# Fitting a nanobody to an arginine-rich patch on a BrnT toxin

Arginine poses a double problem for a binder. Its charged tip needs water or a polar partner, while its hydrocarbon stalk and flat faces can settle against oily or aromatic side chains. Our site, on a bacterial toxin of the BrnT family, mixes arginines with alanine and tyrosine along a helix and its neighboring segments. The binder, a 117-residue nanobody, has to accommodate both charge and shape.

Target sequence: MIFEWDEEKNELNKSKHGISFEKATEVFDDPDRVEYFDELHSDEEDRWIVIGYAGDILFVVFTERESGNVTRLISARRATAYERREYYGNN

Starting nanobody: QVQLVESGGGLVQSGDSLRLSCTASGRISSDAYLGWYRQAPGKRRELVADIDSKGETAYADSVKGRFTISRDNTKDTVYLQMNSLKPEDTAVYYCNAFDDDTGEDYWGKGTQVTVSS

A model of the two together, with the target as the first chain:
Amino acid sequence: MIFEWDEEKNELNKSKHGISFEKATEVFDDPDRVEYFDELHSDEEDRWIVIGYAGDILFVVFTERESGNVTRLISARRATAYERREYYGNN
Amino acid sequence: QVQLVESGGGLVQSGDSLRLSCTASGRISSDAYLGWYRQAPGKRRELVADIDSKGETAYADSVKGRFTISRDNTKDTVYLQMNSLKPEDTAVYYCNAFDDDTGEDYWGKGTQVTVSS
Repeated sequence: MIFEWDEEKNELNKSKHGISFEKATEVFDDPDRVEYFDELHSDEEDRWIVIGYAGDILFVVFTERESGNVTRLISARRATAYERREYYGNN
Repeated sequence: QVQLVESGGGLVQSGDSLRLSCTASGRISSDAYLGWYRQAPGKRRELVADIDSKGETAYADSVKGRFTISRDNTKDTVYLQMNSLKPEDTAVYYCNAFDDDTGEDYWGKGTQVTVSS
């Protein structure tokens, strides 16, 4: 899996959330991760959400490029209590 | 640092009841979510029930109607009343306290619940 991002957005994400996109890529190695479509933000480009473990349970927004060969990170933050229910739930 | 201590686990027969308790040995944020999770051998840890500071609860589908979570904010304690226990409820049960604002996440060491047929 190949990752990319806007480095300016990575710096903003580190400042705002304390999480680097480099660290956030680790959620894609989590076999228990939950992925779903972000209907609210998929207007001009399809956006996806992954909830997964990378030292903490993270909520990561991404798009797919190059027919799914490249994963572009958009934002990363710690999951809320409600989002952790998705991760630990029976679905 | 907060330590969570579970108690009340044990070996019971199918159909029995157990009550789990979890007490914090330090201060927990009044806004924290308190919860019970479980993990059976070879399976991932799963949510059983949680309760927020307002008393609002959520349950796993597999335990709805049989298990009840409650909290006593004056004692920093969370309870799990487990009725009509089944062999598939056999697991280590973990207490959790999670602060949504700070990201603080505390886990107990777990208490074994074993339900024989």

All structures and binding effects here are computed, and none has been tested by experiment. Residues are numbered sequentially along each chain, without an antibody numbering scheme.

In the starting model, the nanobody's binding loops (CDRs) meet the target helix. Tyr33 of CDR1 rests on target Ala81, Asp50 and Ala58 of CDR2 meet target Arg85, and Phe98, Asp100 and Asp105 of CDR3 cover the target's Thr80, Ala81 and Arg84. The framework wraps around target Tyr88. A script chooses the mutations, always in the nanobody, and each mutant is built from and compared with the running best.

1. Due to histidine in place of Asp100, the predicted interaction is severely undermined. This CDR3 aspartate lies against target Thr80 and Ala81 and hydrogen-bonds to the Ala81 backbone. With histidine, no reliable complex emerges. A small carboxylate suits exposed backbone at the start of a helix, and a bulkier, mostly neutral ring is probably a poor substitute.

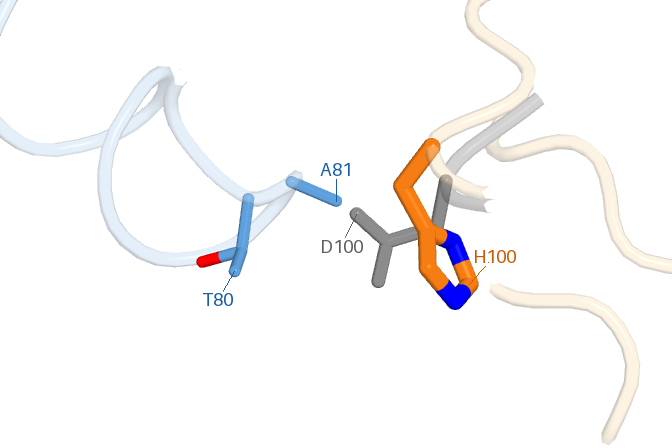
Histidine in place of Asp100 beside target Thr80 and Ala81, with the old side chain gray, the new one orange and target residues blue, as in all the close-ups. Here and below, any dashes link polar atoms that lie close in one sampled model; the text follows the consensus of the predictions, so the two can differ.

2. The binder bearing isoleucine in place of Phe98 and proline in place of Gly103 is predicted to stick far worse than the running best. In CDR3, Phe98 lies on target Ala81 and Arg84, while Gly103 only grazes target Arg78. The mutant cannot be placed with confidence. Losing the flat ring or stiffening the loop could each be responsible.

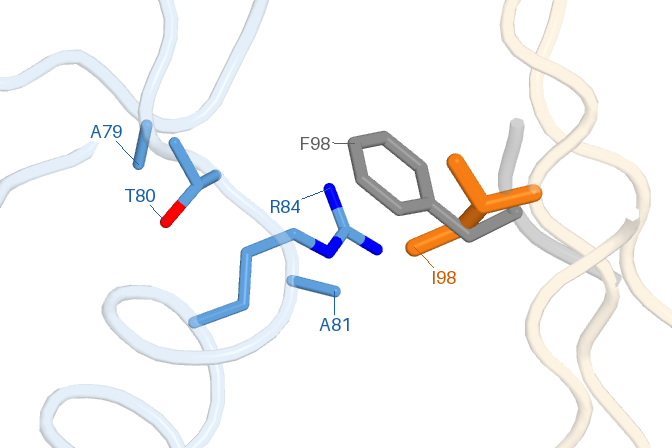
Isoleucine in place of Phe98, laid onto the earlier pose near target Ala79, Thr80, Ala81 and Arg84.

3. Our model estimates that phenylalanine in place of Ala58 boosts binding. Both side chains touch target Arg85 from CDR2, but a ring can cover much more of an arginine than a methyl group can, which plausibly explains the gain. This mutant becomes the running best.

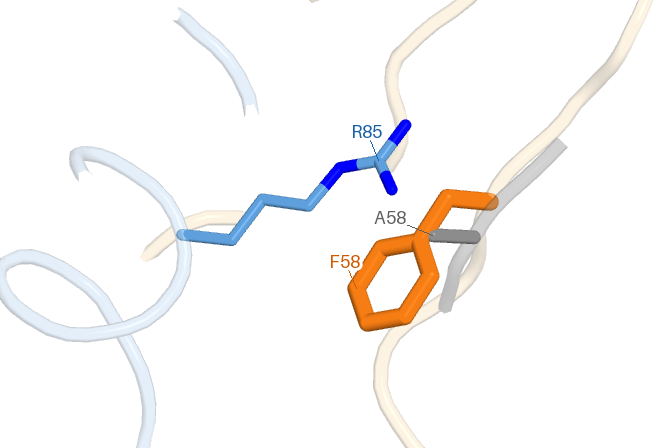
Phenylalanine in place of Ala58, beside target Arg85.

4. With tryptophan in place of Tyr33 and glycine in place of Asp100, the predicted verdict is weaker binding than the running best. The larger CDR1 ring keeps target Ala81 and also reaches target Tyr82 and Arg85. Glycine, however, gives up Asp100's contacts, including the hydrogen bond, and binder Asp105 now sits near the like-charged target Asp56. The added surface apparently cannot cover these costs.

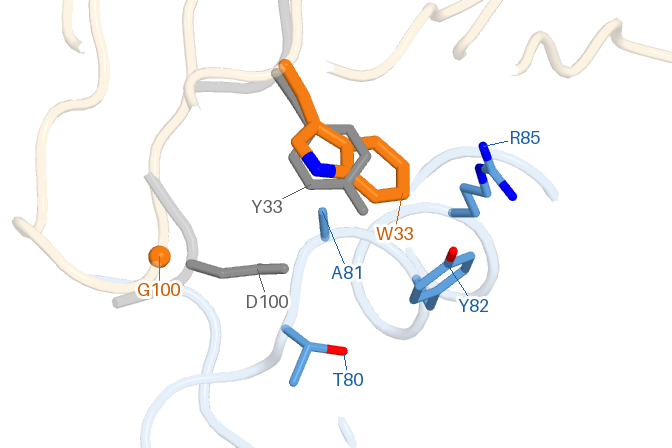
Tryptophan in place of Tyr33 and glycine in place of Asp100, with target Thr80, Ala81, Tyr82 and Arg85.

5. Carrying phenylalanine in place of Asp100, the binder is predicted to be badly impaired. The aspartate's hold on target Thr80 and Ala81 gives way to an uncertain arrangement. Phenylalanine cannot accept a hydrogen bond as a carboxylate does, which strengthens the case that this spot needs a compact polar partner.

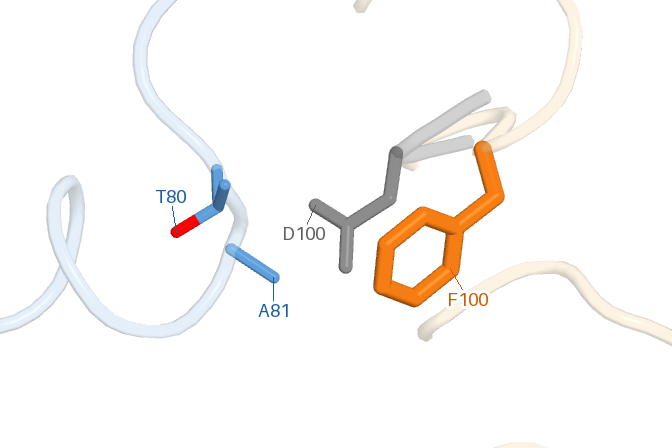
Phenylalanine in place of Asp100, laid onto the earlier pose beside target Thr80 and Ala81.

6. Due to glycine in place of Tyr33, the modeled interaction is greatly weakened. Tyrosine covers target Ala81, whereas the glycine mutant finds no dependable position on the toxin. Removing the side chain probably leaves a gap and may also loosen CDR1.

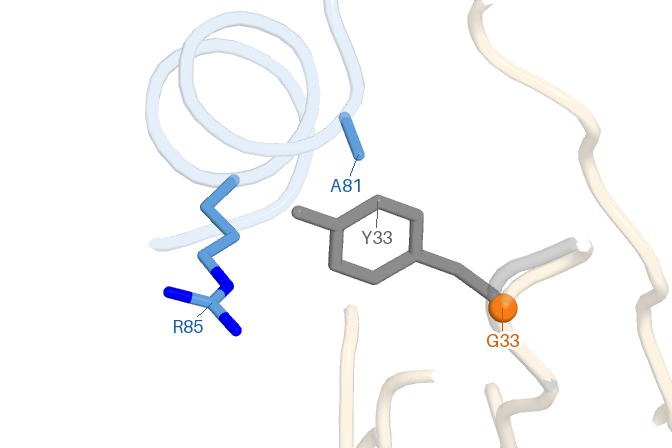
Glycine in place of Tyr33, near target Ala81 and Arg85.

7. The binder bearing proline in place of both Phe58 and Asp105 is expected to stick much less well than the running best. These mutations remove the ring against target Arg85 and the CDR3 salt bridge to target Arg84, and no trustworthy complex remains. Proline also constrains the backbone, so lost contacts and distorted loops are both possible causes.

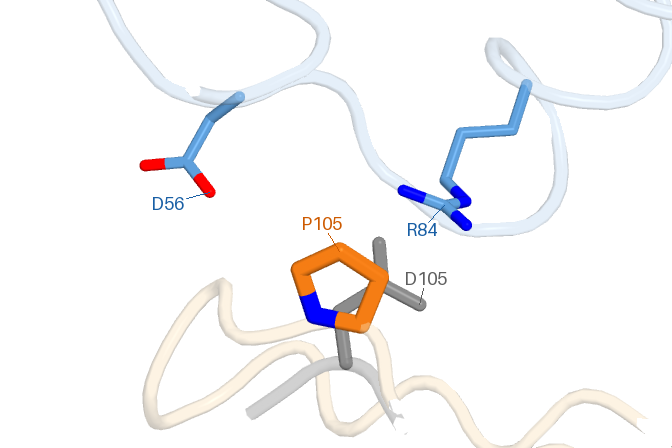
Proline in place of Asp105, laid onto the earlier pose with target Asp56 and Arg84.

8. Our model estimates that serine in place of Ala32, threonine in place of Tyr33 and lysine in place of Glu56 together diminish binding. Threonine still meets target Ala81, and binder positions 32 and 56 have no lasting contact before or after. Elsewhere, binder Leu47 loses its packing against target Tyr88, Asp100 loses target Thr80 and its hydrogen bond, and Asp105 approaches target Asp56. The interface seems to shift, though no single mutation can be blamed.

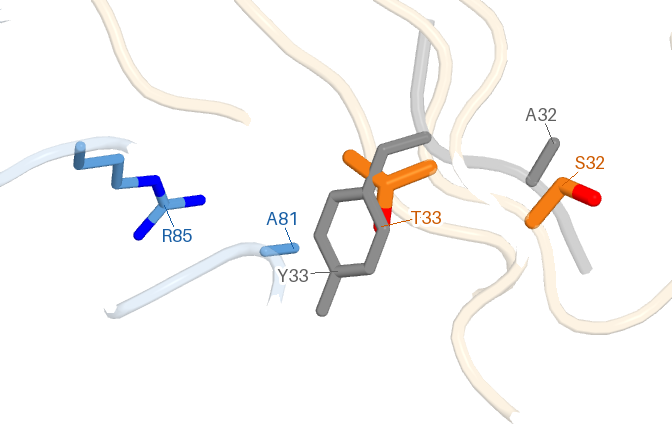
Threonine in place of Tyr33 and serine in place of Ala32, with target Ala81 and Arg85.

9. For serine in place of Gly103, predicted binding is about level with the running best. Serine turns a glancing CDR3 contact with target Arg78 into a fuller one. There is apparently room for a small side chain but little reward, and glycine stays.

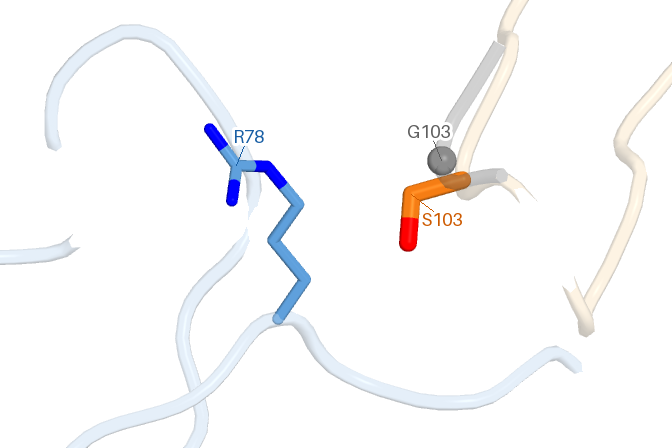
Serine in place of Gly103, beside target Arg78.

10. Carrying tyrosine in place of Asp50 and phenylalanine in place of Asp101, the binder is sharply impaired in predicted binding. Asp50 forms a salt bridge with target Arg85, while Asp101 of CDR3 merely brushes target Arg78. The mutant has no well-defined docking position. The lost bridge is the likelier cause, although the mutations are not separated.

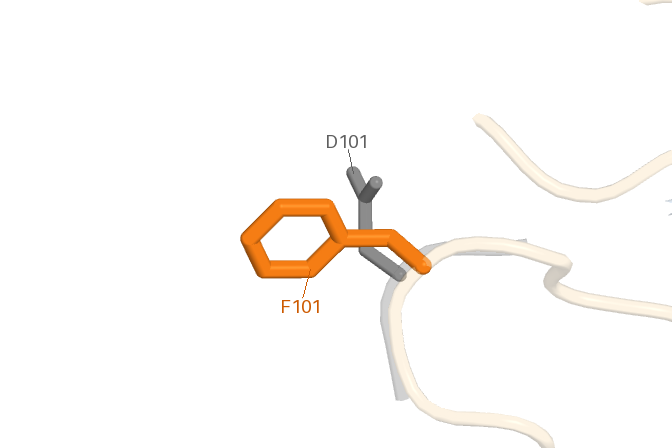
Phenylalanine in place of Asp101, laid onto the earlier pose, with no target residue close enough to draw.

11. Due to tyrosine in place of Phe98 and glycine in place of Asp105, the computed interaction is heavily undermined. Tyrosine keeps target Ala81 and Arg84, adds Thr80 and hydrogen-bonds to the target's Ala79 backbone. Glycine abandons the salt bridge to Arg84. That charge pair may matter more than the new contacts, though tyrosine could carry a cost of its own.

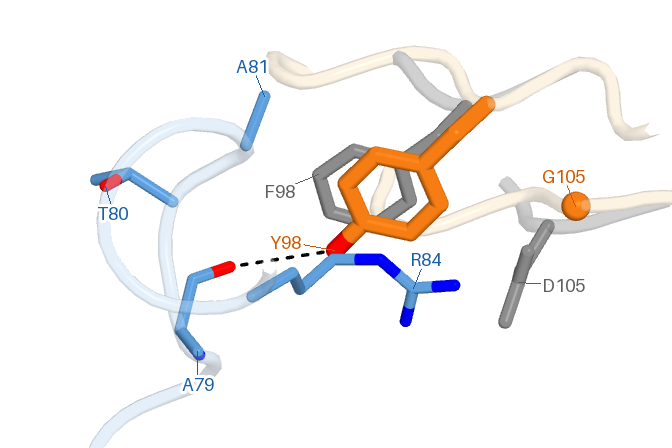
Tyrosine in place of Phe98 and glycine in place of Asp105, with target Ala79, Thr80, Ala81 and Arg84.

12. The binder bearing serine in place of Thr102 is predicted to stick about as well as the running best. A faint CDR3 contact with target Arg78 becomes a backbone hydrogen bond. Such a bond at the rim competes with water, which may be why it gains so little. Threonine is retained.

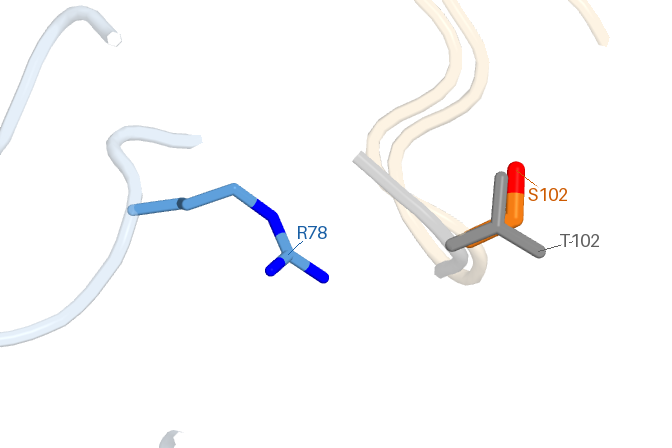
Serine in place of Thr102, beside target Arg78.

13. Our model estimates that aspartate in place of Tyr33 and alanine in place of Phe58 greatly diminish binding. The rings against target Ala81 and Arg85 are both gone, and the complex is no longer convincingly modeled. Alanine at 58 undoes an earlier gain but was workable in the starting design, suggesting that a charge facing Ala81's methyl group adds to the damage.

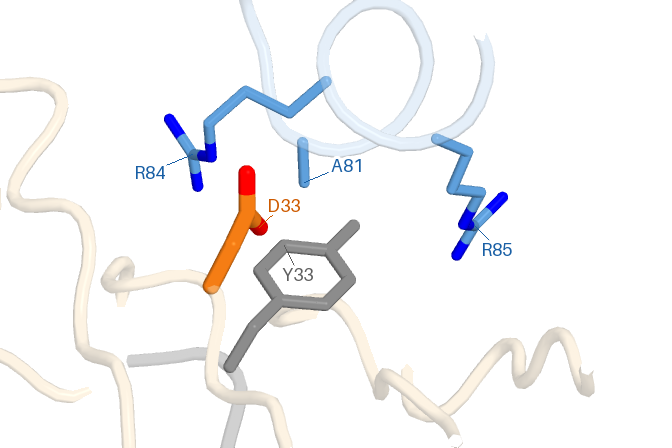
Aspartate in place of Tyr33, near target Ala81, Arg84 and Arg85.

14. With threonine in place of Tyr33, lysine in place of Glu56 and aspartate in place of Glu104, the prediction is stronger binding than the running best. Threonine keeps target Ala81, binder positions 56 and 104 stay clear of the target, and Asp100 stops packing against Ala81 but keeps its hydrogen bond. These contacts do not explain the gain. Mutant 8 shares the threonine and lysine, so the difference lies in keeping Ala32, shortening Glu104, or both. All three mutations are carried forward.

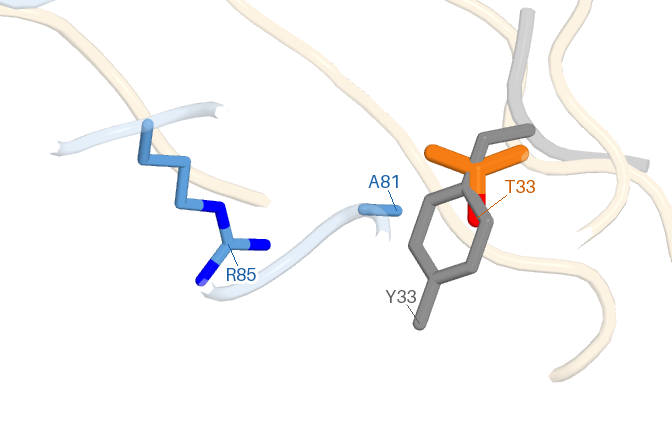
Threonine in place of Tyr33, near target Ala81 and Arg85.

15. Carrying proline in place of Asp50, valine in place of Phe58 and serine in place of Asn96, the binder is impaired in modeled binding. The salt bridge and ring contact with target Arg85 disappear, as does CDR3 Asn96's light touch on target Arg84. The nanobody docks differently, with Pro50 against target Leu12, suggesting that the grip on Arg85 helps set its orientation.

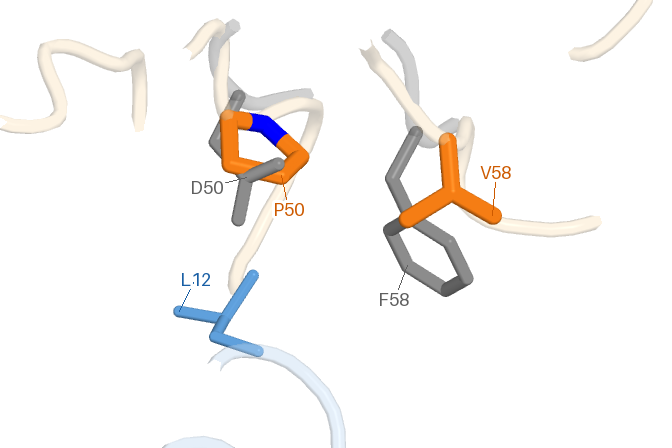
Proline in place of Asp50 and valine in place of Phe58, with the old binder laid onto the new pose near target Leu12.

16. Due to methionine in place of Asp50, asparagine in place of Asp101 and tyrosine in place of Gly103, the predicted interaction is weakened. Methionine lies along target Arg85 but cannot pair with its charge. Asn101 loses the slight contact with target Arg78, which Tyr103 now leans against. Packing seems a poor exchange for the salt bridge, although all three mutations may contribute.

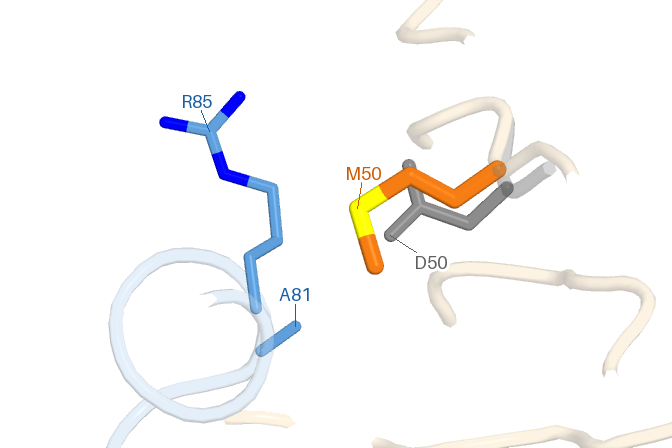
Methionine in place of Asp50, with target Ala81 and Arg85.

17. The binder bearing leucine in place of Phe98 is expected to stick far worse than the running best. Phe98 by now touches target Thr80, Ala81 and Arg84. Leucine loses Thr80, and binder Asp105 comes close to target Asp56. Both side chains are hydrophobic, so the ring's size and flatness are probably what count.

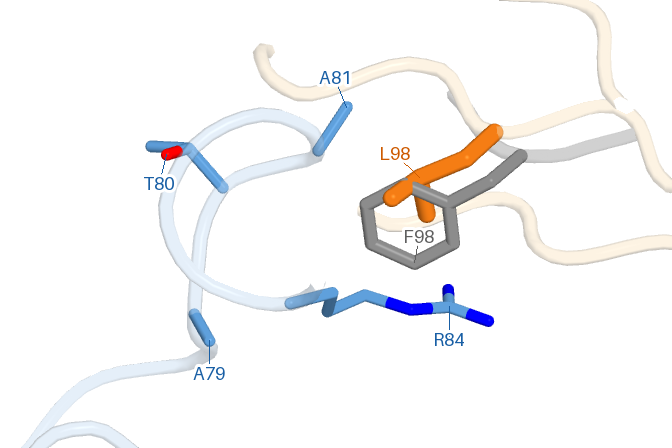
Leucine in place of Phe98, with target Ala79, Thr80, Ala81 and Arg84.

18. Our model estimates that proline in place of Thr57 and asparagine in place of Asp99 boost binding. Neither position holds a steady contact with the target, before or after, so the cause is unclear. Proline might steady CDR2 next to Phe58, and asparagine might ease charge crowding in the acidic CDR3. Both join the running best.

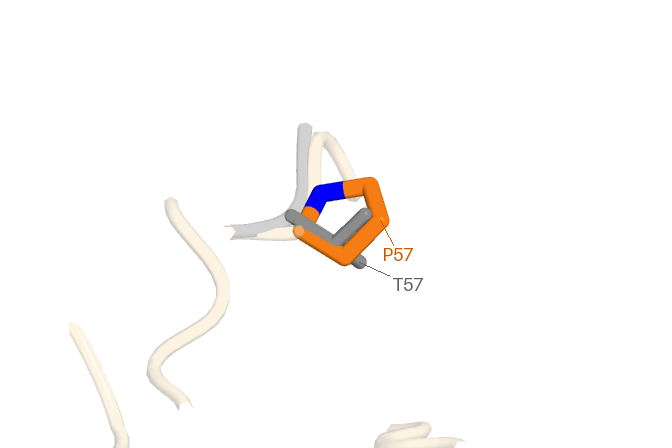
Proline in place of Thr57, with no target residue close enough to draw.

19. For glutamate in place of Gly103, predicted binding falls far below the running best. Where glycine only skims target Arg78, glutamate presses against it and forms a salt bridge, but binder Asp105 also ends up near target Asp56. Since serine was tolerated here earlier, the extra length or charge may be displacing an already acidic loop.

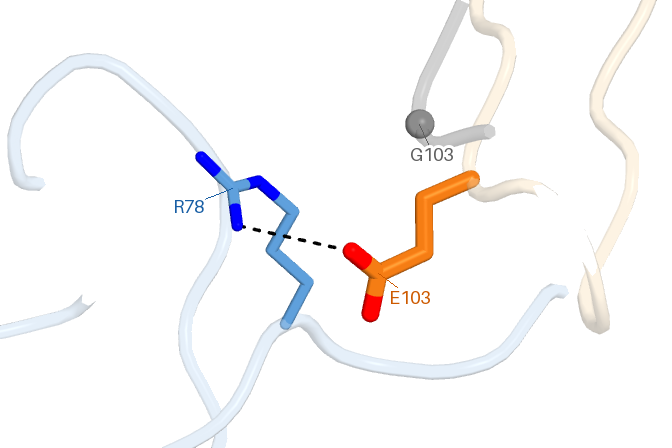
Glutamate in place of Gly103, beside target Arg78.

The best design overall is mutant 18, with Thr33, Lys56, Pro57, Phe58, Asn99 and Asp104 as its changes from the start. It is predicted to bind far better than the starting nanobody, and its interface is modeled with confidence.

Final nanobody: QVQLVESGGGLVQSGDSLRLSCTASGRISSDATLGWYRQAPGKRRELVADIDSKGKPFYADSVKGRFTISRDNTKDTVYLQMNSLKPEDTAVYYCNAFNDDTGDDYWGKGTQVTVSS

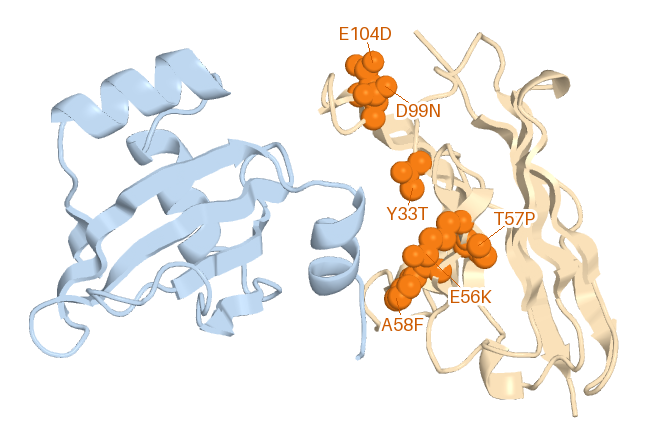
The whole final complex, with the target pale blue, the binder pale orange and the side chains that differ from the start as orange spheres.

So what does this target want? The predictions favor giving each helix arginine both an acid and an aromatic ring: binder Asp50 and Phe58 for target Arg85, and binder Asp105 and Phe98 for target Arg84. They also favor aspartate at binder position 100, bonded to the target's Ala81 backbone, and an uncharged side chain at 33 to cover Ala81, where threonine serves in the right combination.

The framework, never mutated here, supplies the rest of the modeled grip. Its Tyr37, Leu47 and Trp107 surround target Tyr88, Arg44 pairs with target Asp32, and Glu46 hydrogen-bonds to target Asn90.

The predictions argue against rings at binder position 100, leucine at 98, glycine at 33, glutamate at 103, and combinations that give up Asp50 or Asp105. Binder Asp105 approaching target Asp56 is a recurring warning sign. Extra contacts with target Arg78 bring no predicted gain, so the models favor preserving the hold on the helix over reaching for more at the rim.